The binder, a nanobody, covers a helical surface of bacteriohemerythrin from Desulfocurvus, where acidic side chains are interspersed with aromatic rings. All structures and effects described here are computational predictions, and none has been checked by experiment.

Target sequence: MPRIEWNDSLKLGVAKLDKQHEKLVGLMNDLFDACTQGRGADVVEEAIFEAHDYIDYHFTSEQRLMEEYEYPDLGEHVDEHDDYIVQAADDFAVLREGAGDEAREVLERLTGWWVEHIGGPDRGLADFLRAQGLK

Starting nanobody sequence: QVQLQESGGGLVQPGGSLRLSCAASGSVTSNADYGWYRQTPGNQRELVATIYSYGLIKYADSLKGRFTISRENAENTVYLQMNSLKPEDTAIYYCKYWTNKYYPDAADYWGQGTQVTVSS

The predicted pose of the binder on its target:
């Protein structure tokens, strides 16, 4: 399911991250809805650009936190962010130009990544940050 | 502070081509976005094209297919290739640079513009 249900299982216990993740899930769901509900090319394009801007902001915000607190796994975490950004640019291009089954496959990749990233690498980061006193 | 320098404007015959350049200097970041806008006397500036960080591109619908935006990240330069020019493309073309709106120091910067004149 490319649409993400926001719930407490996604909360990591660091207010800044939880707020940004909730916003991000909402933007990914908006993108899913725009692409699958026939809302028109202008709506799809706007959803893509909003997602792009917030993803960039969110990754930069996390990277600044990792740098500030000297997170040991910063390198691997940033690599995952960079990989996602490269793939997402290609995926967004498909969504702007296409419809149908390819678009759905792309949406599943774009949105599904977030559940695993939040629950895995980001939870590791949040656990580390809480141990440093951040809440 | 970011400074933008446009170049490449000039006089061209209908059907001709021009390539505009915009070089950014100062406190430039790699995750900033660029756009080209144009303005005719008595009208507001209108979007021509946007190129986002990592290569996403948006064009004004009426210009799709004739104009191409591109960027050279190593030189902090954005280009606008304009083909099949028409007299109605006559305008001052402005480069815009902006940082992501979610950043606390978000700001927009404009160049001084370069005149494009398509003689009829």
């Amino acid at each position: 399911m490319p649409r993400i249900e926001w719930n407490d299982s996604l909360k990591l216990g660091v207010a800044k991250l939880d707020k940004q993740h909730e916003k991000l899930v909402g933007l990914m769901n908006d993108l899913f809805d725009a692409c699958t509900q026939g809302r028109g090319a202008d709506v799809v394009e706007e959803a893509i650009f909003e997602a792009h801007d917030y993803i960039d902001y969110h990754f930069t915000s996390e990277q600044r936190l990792m740098e500030e607190y000297e997170y040991p796994d910063l390198g691997e975490h940033v690599d995952e962010h960079d990989d996602y950004i490269v793939q997402a640019a290609d995926d967004f291009a498909v969504l702007r130009e296409g419809a149908g089954d390819e678009a759905r496959e792309v949406l599943e990749r774009l949105t599904g990544w977030w559940v695993e990233h939040i629950g895995g690498p980001d939870r590791g980061l949040a656990d580390f940050l809480r141990a440093q006193g951040l809440k | 502070q970011v400074q933008l320098q446009e170049s490449g404007g000039g006089l061209v015959q209908p059907g001709g081509s021009l390539r505009l350049s915009c070089a950014a200097s100062g406190s430039v970041t790699s995750n900033a976005d660029y756009g080209w806008y144009r303005q005719t006397p008595g009208n507001q500036r209108e979007l021509v094209a946007t190129i986002y960080s990592y290569g996403l591109i948006k064009y004004a619908d009426s210009l799709k297919g004739r104009f191409t935006i591109s960027r050279e990240n190593a030189e902090n330069t954005v280009y606008l290739q304009m083909n099949s020019l028409k007299p109605e493309d006559t305008a001052i073309y402005y480069c815009k640079y902006w940082t992501n709106k979610y950043y606390p120091d978000a700001a927009d910067y404009w160049g001084q513009g370069t005149q494009v004149t398509v003689s009829s």

Residues are numbered sequentially along each chain, without an antibody numbering scheme. All three of the binder's complementarity-determining loops (CDR1, CDR2 and CDR3) reach the target. Each variant is built on and compared with the baseline, the best design up to that point, which is initially the starting nanobody.

The first variant, Y52E, replaces a CDR2 tyrosine that rests against the target's Phe49 and His52. It is predicted to diminish binding sharply, and the complex cannot be modelled reliably. A likely reason is that glutamate brings negative charge close to the target's Asp53 and to a phenylalanine ring that offers it no compensation.

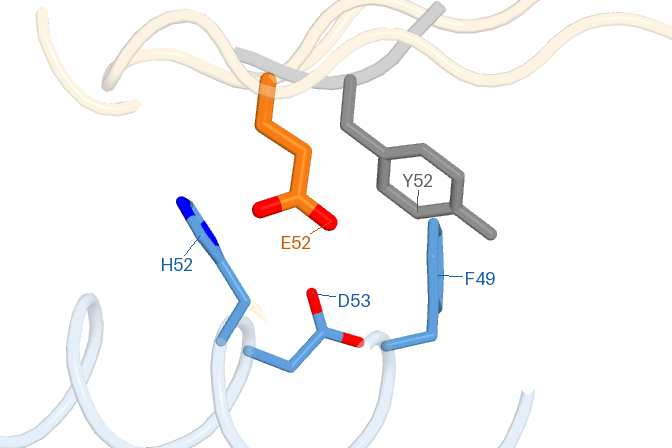
Y52E is shown with the old side chain in gray, the new one in orange, and the target's Phe49, His52 and Asp53 in blue. Only one of the repeated predictions is pictured each time, with dashes for its possible hydrogen bonds; the text counts only contacts that most of the models share.

In CDR3, Y103D replaces a tyrosine that hydrogen-bonds to the target's Asp56 and Thr60 and lies against its Tyr57 and Thr60. The substitution is predicted to be harmful, leaving the binder's placement uncertain. Aspartate is probably too short to reproduce the ring's contacts, and it may also repel the target's Asp56.

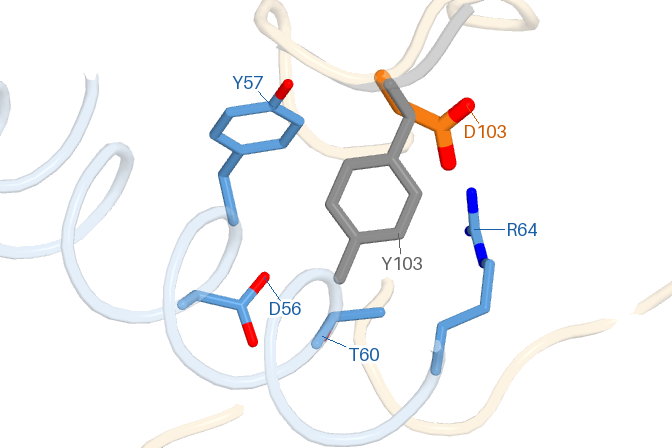
Y103D is shown with the target's Asp56, Tyr57, Thr60 and Arg64.

N100K/Y103K changes the same tyrosine along with the binder's Asn100, which sits against the target's Asp53 and hydrogen-bonds to that residue's backbone and to Asp56. The pair is predicted to be very harmful, and no dependable complex emerges. Lysines might seem suited to an acidic surface, but their charge apparently cannot replace the specific fit of the original residues. Their separate contributions are unknown.

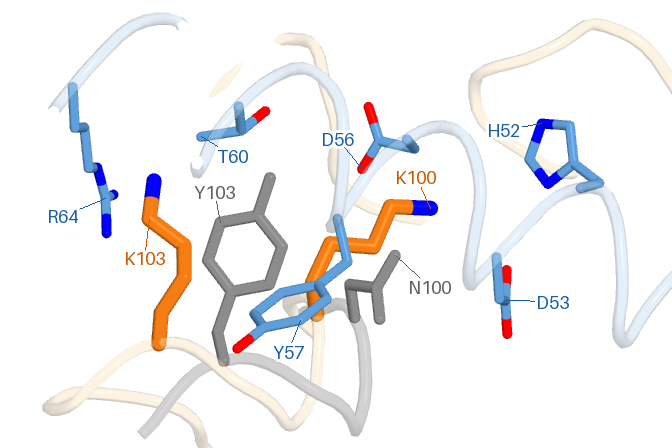
N100K/Y103K is laid onto the baseline's pose, with target residues including Asp53, Asp56, Tyr57 and Thr60.

K58R exchanges one basic residue for another in CDR2, where the lysine leans on the target's Glu45 and Phe49. Predicted binding is essentially unchanged, so the lysine stays. Arginine keeps those contacts and adds a salt bridge to Glu45, which may be too exposed to water to contribute much.

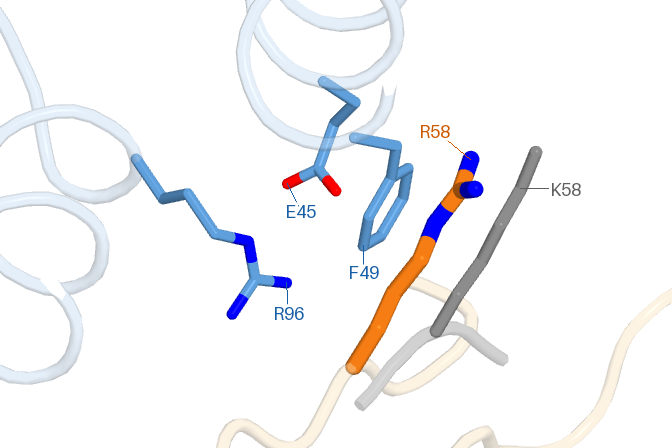
K58R is shown with the target's Glu45, Phe49 and Arg96.

Y52S puts a small hydroxyl-bearing residue in place of the binder tyrosine that touches the target's Phe49 and His52. This is predicted to be harmless but brings no gain, and it is not kept. Serine gives up the Phe49 contact and hydrogen-bonds to the target's His52, while the binder's Tyr54 gains a hydrogen bond to the backbone of the target's Asp56. These bonds may offset the missing ring, which appears to be dispensable.

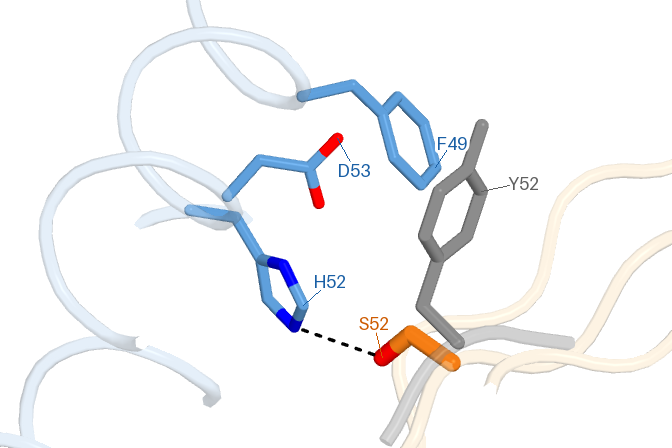
Y52S is shown with the target's Phe49, His52 and Asp53.

N31I/K101P alters the CDR1 asparagine that hydrogen-bonds to the target's Asp56 and the CDR3 lysine that forms a salt bridge with the target's Glu50. Together the substitutions are predicted to diminish binding, and the modelled arrangement is unreliable. Neither new side chain can make the original polar interaction, and proline may also distort the loop, but the loss cannot be assigned to either one.

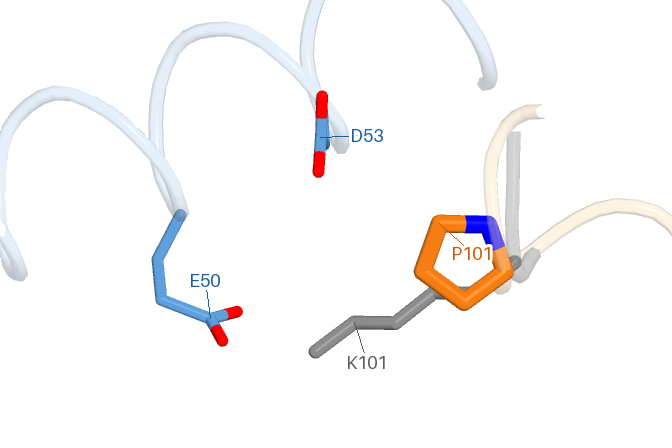
K101P is shown with the target's Glu50 and Asp53.

N31T/Y52H again replaces the binder asparagine bonded to the target's Asp56, this time with the tyrosine that meets the target's Phe49 and His52. The variant is predicted to boost binding and becomes the baseline. The binder's Thr31 has no consistent partner on the target, and its new His52 lies against Phe49. These contacts do not explain the gain, and neither substitution is tested alone, although the hydrogen bond from position 31 seems unnecessary.

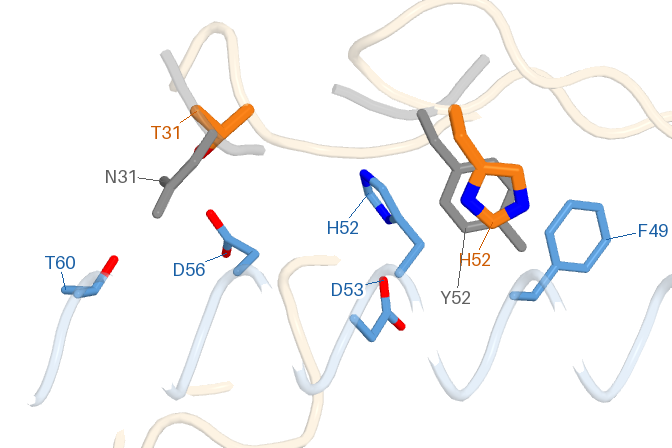
N31T/Y52H is shown with the target's Phe49, His52, Asp53, Asp56 and Thr60.

On this baseline, N100Y introduces an aromatic ring where the CDR3 asparagine bonds to the target's Asp53 backbone and to Asp56. The substitution is predicted to be severely harmful, with no trustworthy position found for the binder. As the earlier lysine-containing variant also suggests, this site probably needs a compact polar group and has little room for a larger one.

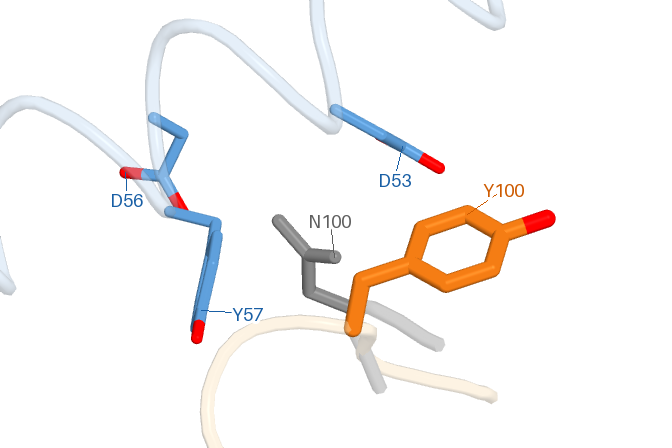
N100Y is laid onto the baseline's pose beside the target's Asp53, Asp56 and Tyr57.

K58R is next applied to the current baseline, whose lysine still contacts the target's Glu45 and Phe49. It is predicted to be neutral and is not adopted. Arginine again pairs with Glu45 and touches Phe49, showing that an added salt bridge need not improve predicted binding.

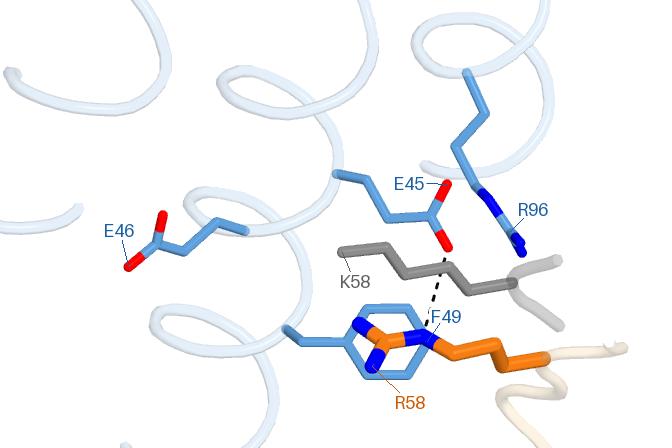
K58R is shown with the target's Glu45, Glu46, Phe49 and Arg96.

Y54L replaces a CDR2 tyrosine that, in this baseline, rests against the target's His52. The substitution is predicted to be helpful and is carried forward alongside N31T/Y52H. Leucine contacts the target's His52, Asp56 and Ile85, and its backbone hydrogen-bonds to that histidine. The binder's Tyr102 also gains contact with the target's Lys23. The smaller, branched side chain plausibly fits better beside Ile85 and lets the loop settle closer.

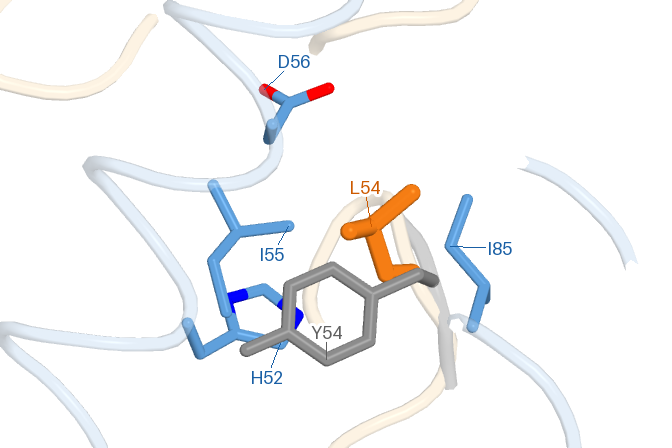
Y54L is shown with the previous binder laid onto the new pose, beside the target's His52, Ile55, Asp56 and Ile85.

H52E/S53H changes adjacent CDR2 residues: the histidine now touching the target's Phe49 and His52, and a serine that hydrogen-bonds to the target's Asp56. A large drop in binding is predicted. The glutamate bonds to the target's His52 but loses Phe49, while the new histidine keeps a bond to Asp56. Elsewhere, the binder's Leu54 loses its backbone hydrogen bond and its Tyr103 no longer bonds to Asp56. Added charge, added bulk or both may be displacing the neighboring residues.

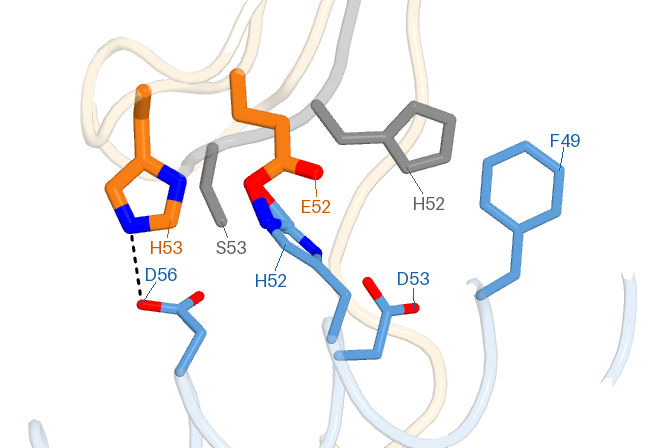
H52E/S53H is shown with the target's Phe49, His52, Asp53 and Asp56.

K58R/Y103D replaces a binder lysine that now only grazes the target's Glu45, Phe49 and Arg96, together with the tyrosine engaging the target's Asp56, Tyr57 and Thr60. The combination is predicted to diminish binding. Arginine touches Phe49 and pairs with the target's Glu46, but aspartate makes only faint contact with the target's Tyr57 and Arg64. The binder's His52 gains a hydrogen bond to the target's Asp53, while its Asn100 shifts toward Tyr57, losing its packing against Asp53 and its bond to Asp56. Its Tyr102 also leaves the target's Lys23. Given the earlier single substitutions, Y103D is the likelier cause.

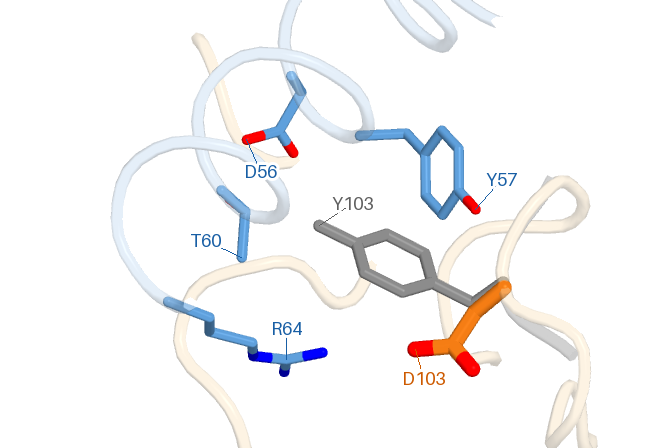
Y103D is shown with the target's Asp56, Tyr57, Thr60 and Arg64.

L54E/Y102W changes the binder leucine seated against the target's His52, Asp56 and Ile85. It also changes the CDR3 tyrosine that hydrogen-bonds to the target's Glu50 and contacts its Lys23, Asp53, Tyr54 and Tyr57. This variant is predicted to be highly harmful and yields no credible complex. Glutamate would put a charge beside Ile85 and Asp56, while tryptophan is bulkier than tyrosine and lacks its hydroxyl, so either could be responsible.

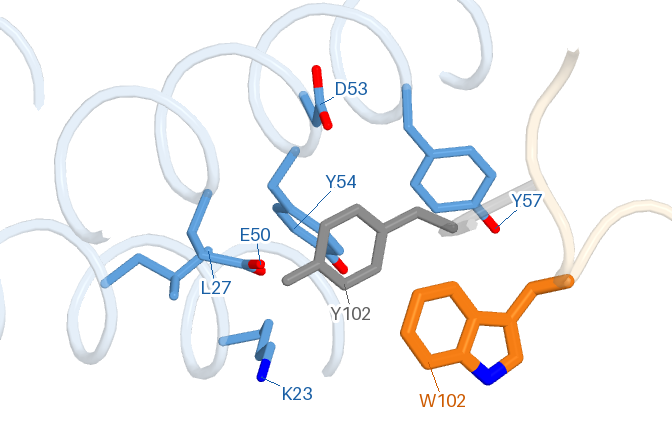
Y102W is laid onto the baseline's pose among the target's Lys23, Leu27, Glu50, Asp53, Tyr54 and Tyr57.

S53Y enlarges the CDR2 serine that hydrogen-bonds to the target's Asp56. Predicted binding falls steeply. The tyrosine lies against the target's His52 without making the serine's bond, and the binder's Leu54 loses both its backbone hydrogen bond and its contacts with Asp56 and Ile85. The ring probably pushes this part of the loop out of position.

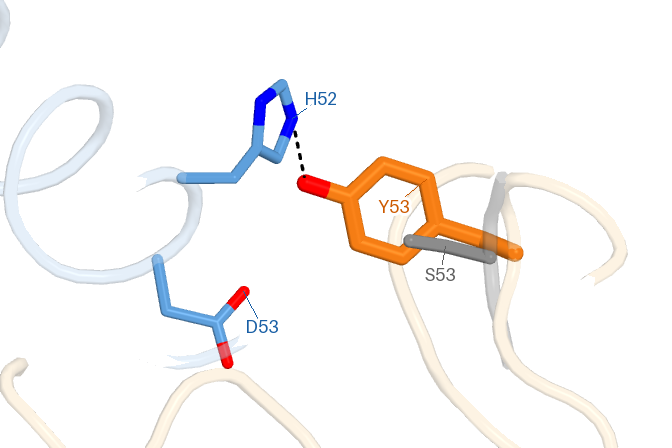
S53Y is shown with the previous binder laid onto the new pose, beside the target's His52 and Asp53.

S53Y/N100S combines that substitution with a shorter residue in place of the binder asparagine bonded to the target's Asp53 backbone and Asp56. It is predicted to diminish binding greatly. The tyrosine now touches the target's Asp56 and Ile85, and the binder's Leu54 loses contact with Asp56. The new serine keeps the interactions with Asp53 but not the bond to Asp56. Because S53Y alone is predicted to be so damaging, the effect of N100S remains unclear.

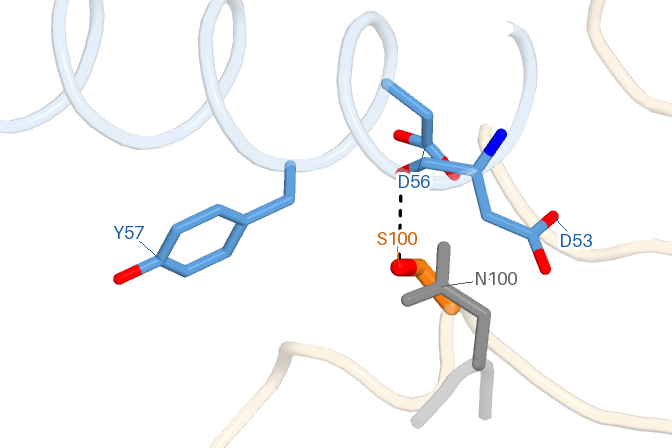
N100S is shown with the target's Asp53, Asp56 and Tyr57.

H52E alone replaces the binder histidine lying against the target's Phe49 and His52. The substitution is predicted to be strongly harmful, and the binder's orientation is left unresolved. It could therefore account for the H52E/S53H result without any contribution from S53H. Since tyrosine, serine and histidine are all accommodated here, negative charge is a more likely problem than loss of a ring.

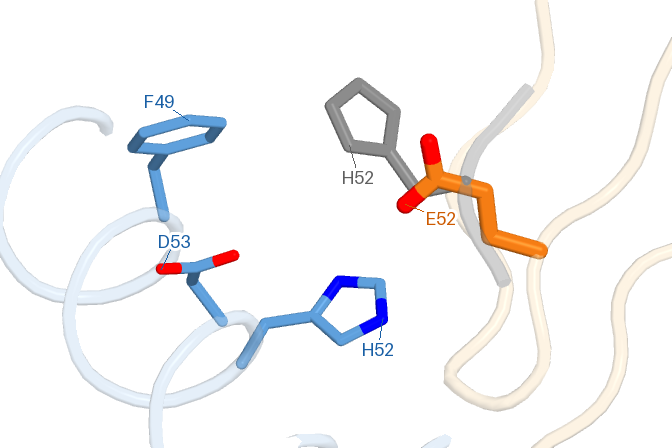
H52E is shown with the target's Phe49, His52 and Asp53.

L54R/Y102A replaces the binder leucine beside the target's His52, Asp56 and Ile85, and the tyrosine that spans the target's Lys23, Glu50, Asp53, Tyr54 and Tyr57. A major loss of binding is predicted, with no well-defined complex. Arginine may be too long and polar for the leucine's site, and alanine removes a broad aromatic contact. As with L54E/Y102W, the two effects cannot be separated.

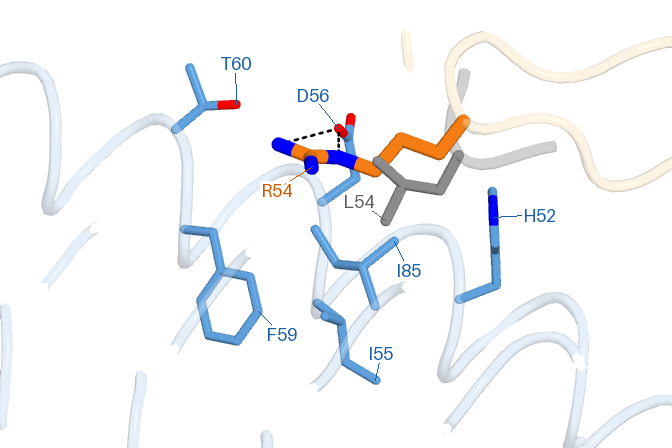
L54R is shown with target residues including His52, Ile55, Asp56 and Ile85.

I57T/Y103A changes a CDR2 isoleucine whose backbone hydrogen-bonds to the target's Arg96, along with the CDR3 tyrosine contacting the target's Asp56, Tyr57 and Thr60. The pair is predicted to be harmful. Threonine preserves the backbone bond, whereas alanine only brushes Tyr57. The binder's Asn100 also loses its packing against the target's Asp53, and its Tyr102 loses contact with Lys23. Removal of the ring is the more plausible cause, consistent with Y103D, though neither substitution is isolated.

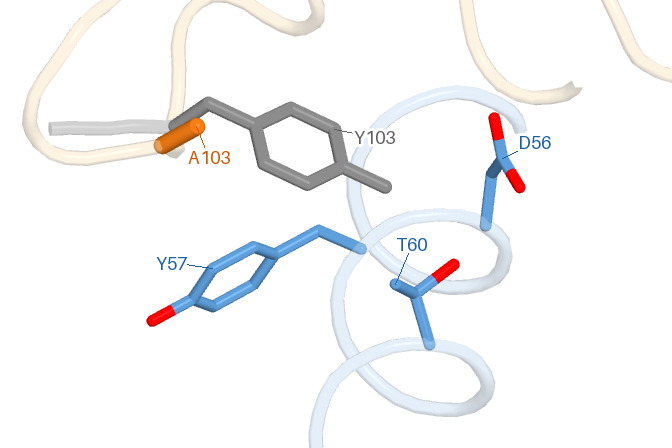
Y103A is shown with the target's Asp56, Tyr57 and Thr60.

The best design overall carries N31T/Y52H/Y54L. It is predicted to bind much better than the starting nanobody, and its interface is modelled with moderate confidence.

Final nanobody sequence: QVQLQESGGGLVQPGGSLRLSCAASGSVTSTADYGWYRQTPGNQRELVATIHSLGLIKYADSLKGRFTISRENAENTVYLQMNSLKPEDTAIYYCKYWTNKYYPDAADYWGQGTQVTVSS

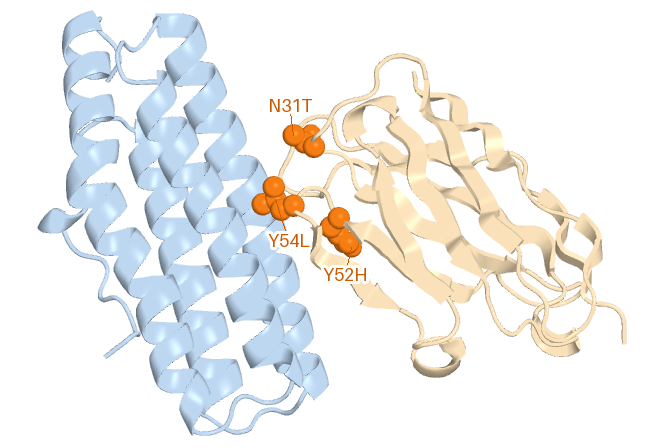
The final complex is shown with the target in pale blue, the binder in pale orange, and side chains that differ from the start as orange spheres.

Against this target, the predictions favor a closely fitting pair of loops that share the target's Asp56. In CDR3, they favor a compact polar asparagine at binder position 100, bonded to the target's Asp53 backbone and Asp56, and a tyrosine at 103 that reaches its Asp56, Tyr57 and Thr60. The binder's Lys101 and Tyr102 both engage the target's Glu50, and the tyrosine also covers a broad patch, although neither is tested alone.

In CDR2, the predictions favor an uncharged residue at binder position 52 beside the target's Phe49 and His52, a small hydrogen-bonding serine at 53, and leucine at 54 against the target's Ile85. The binder's Leu56 and the backbone of its Ile57 extend the interface to the target's Arg96. Position 58 accepts lysine or arginine, and CDR1 position 31 need not contact the target.

The predictions argue against acidic residues at binder positions 52 and 103, bulky residues at 53 and 100, and, less certainly, charged residues at 54. Although the surface is acidic, no variant that adds positive charge or a salt bridge is predicted to improve binding, so shape and well-placed hydrogen bonds appear to matter more.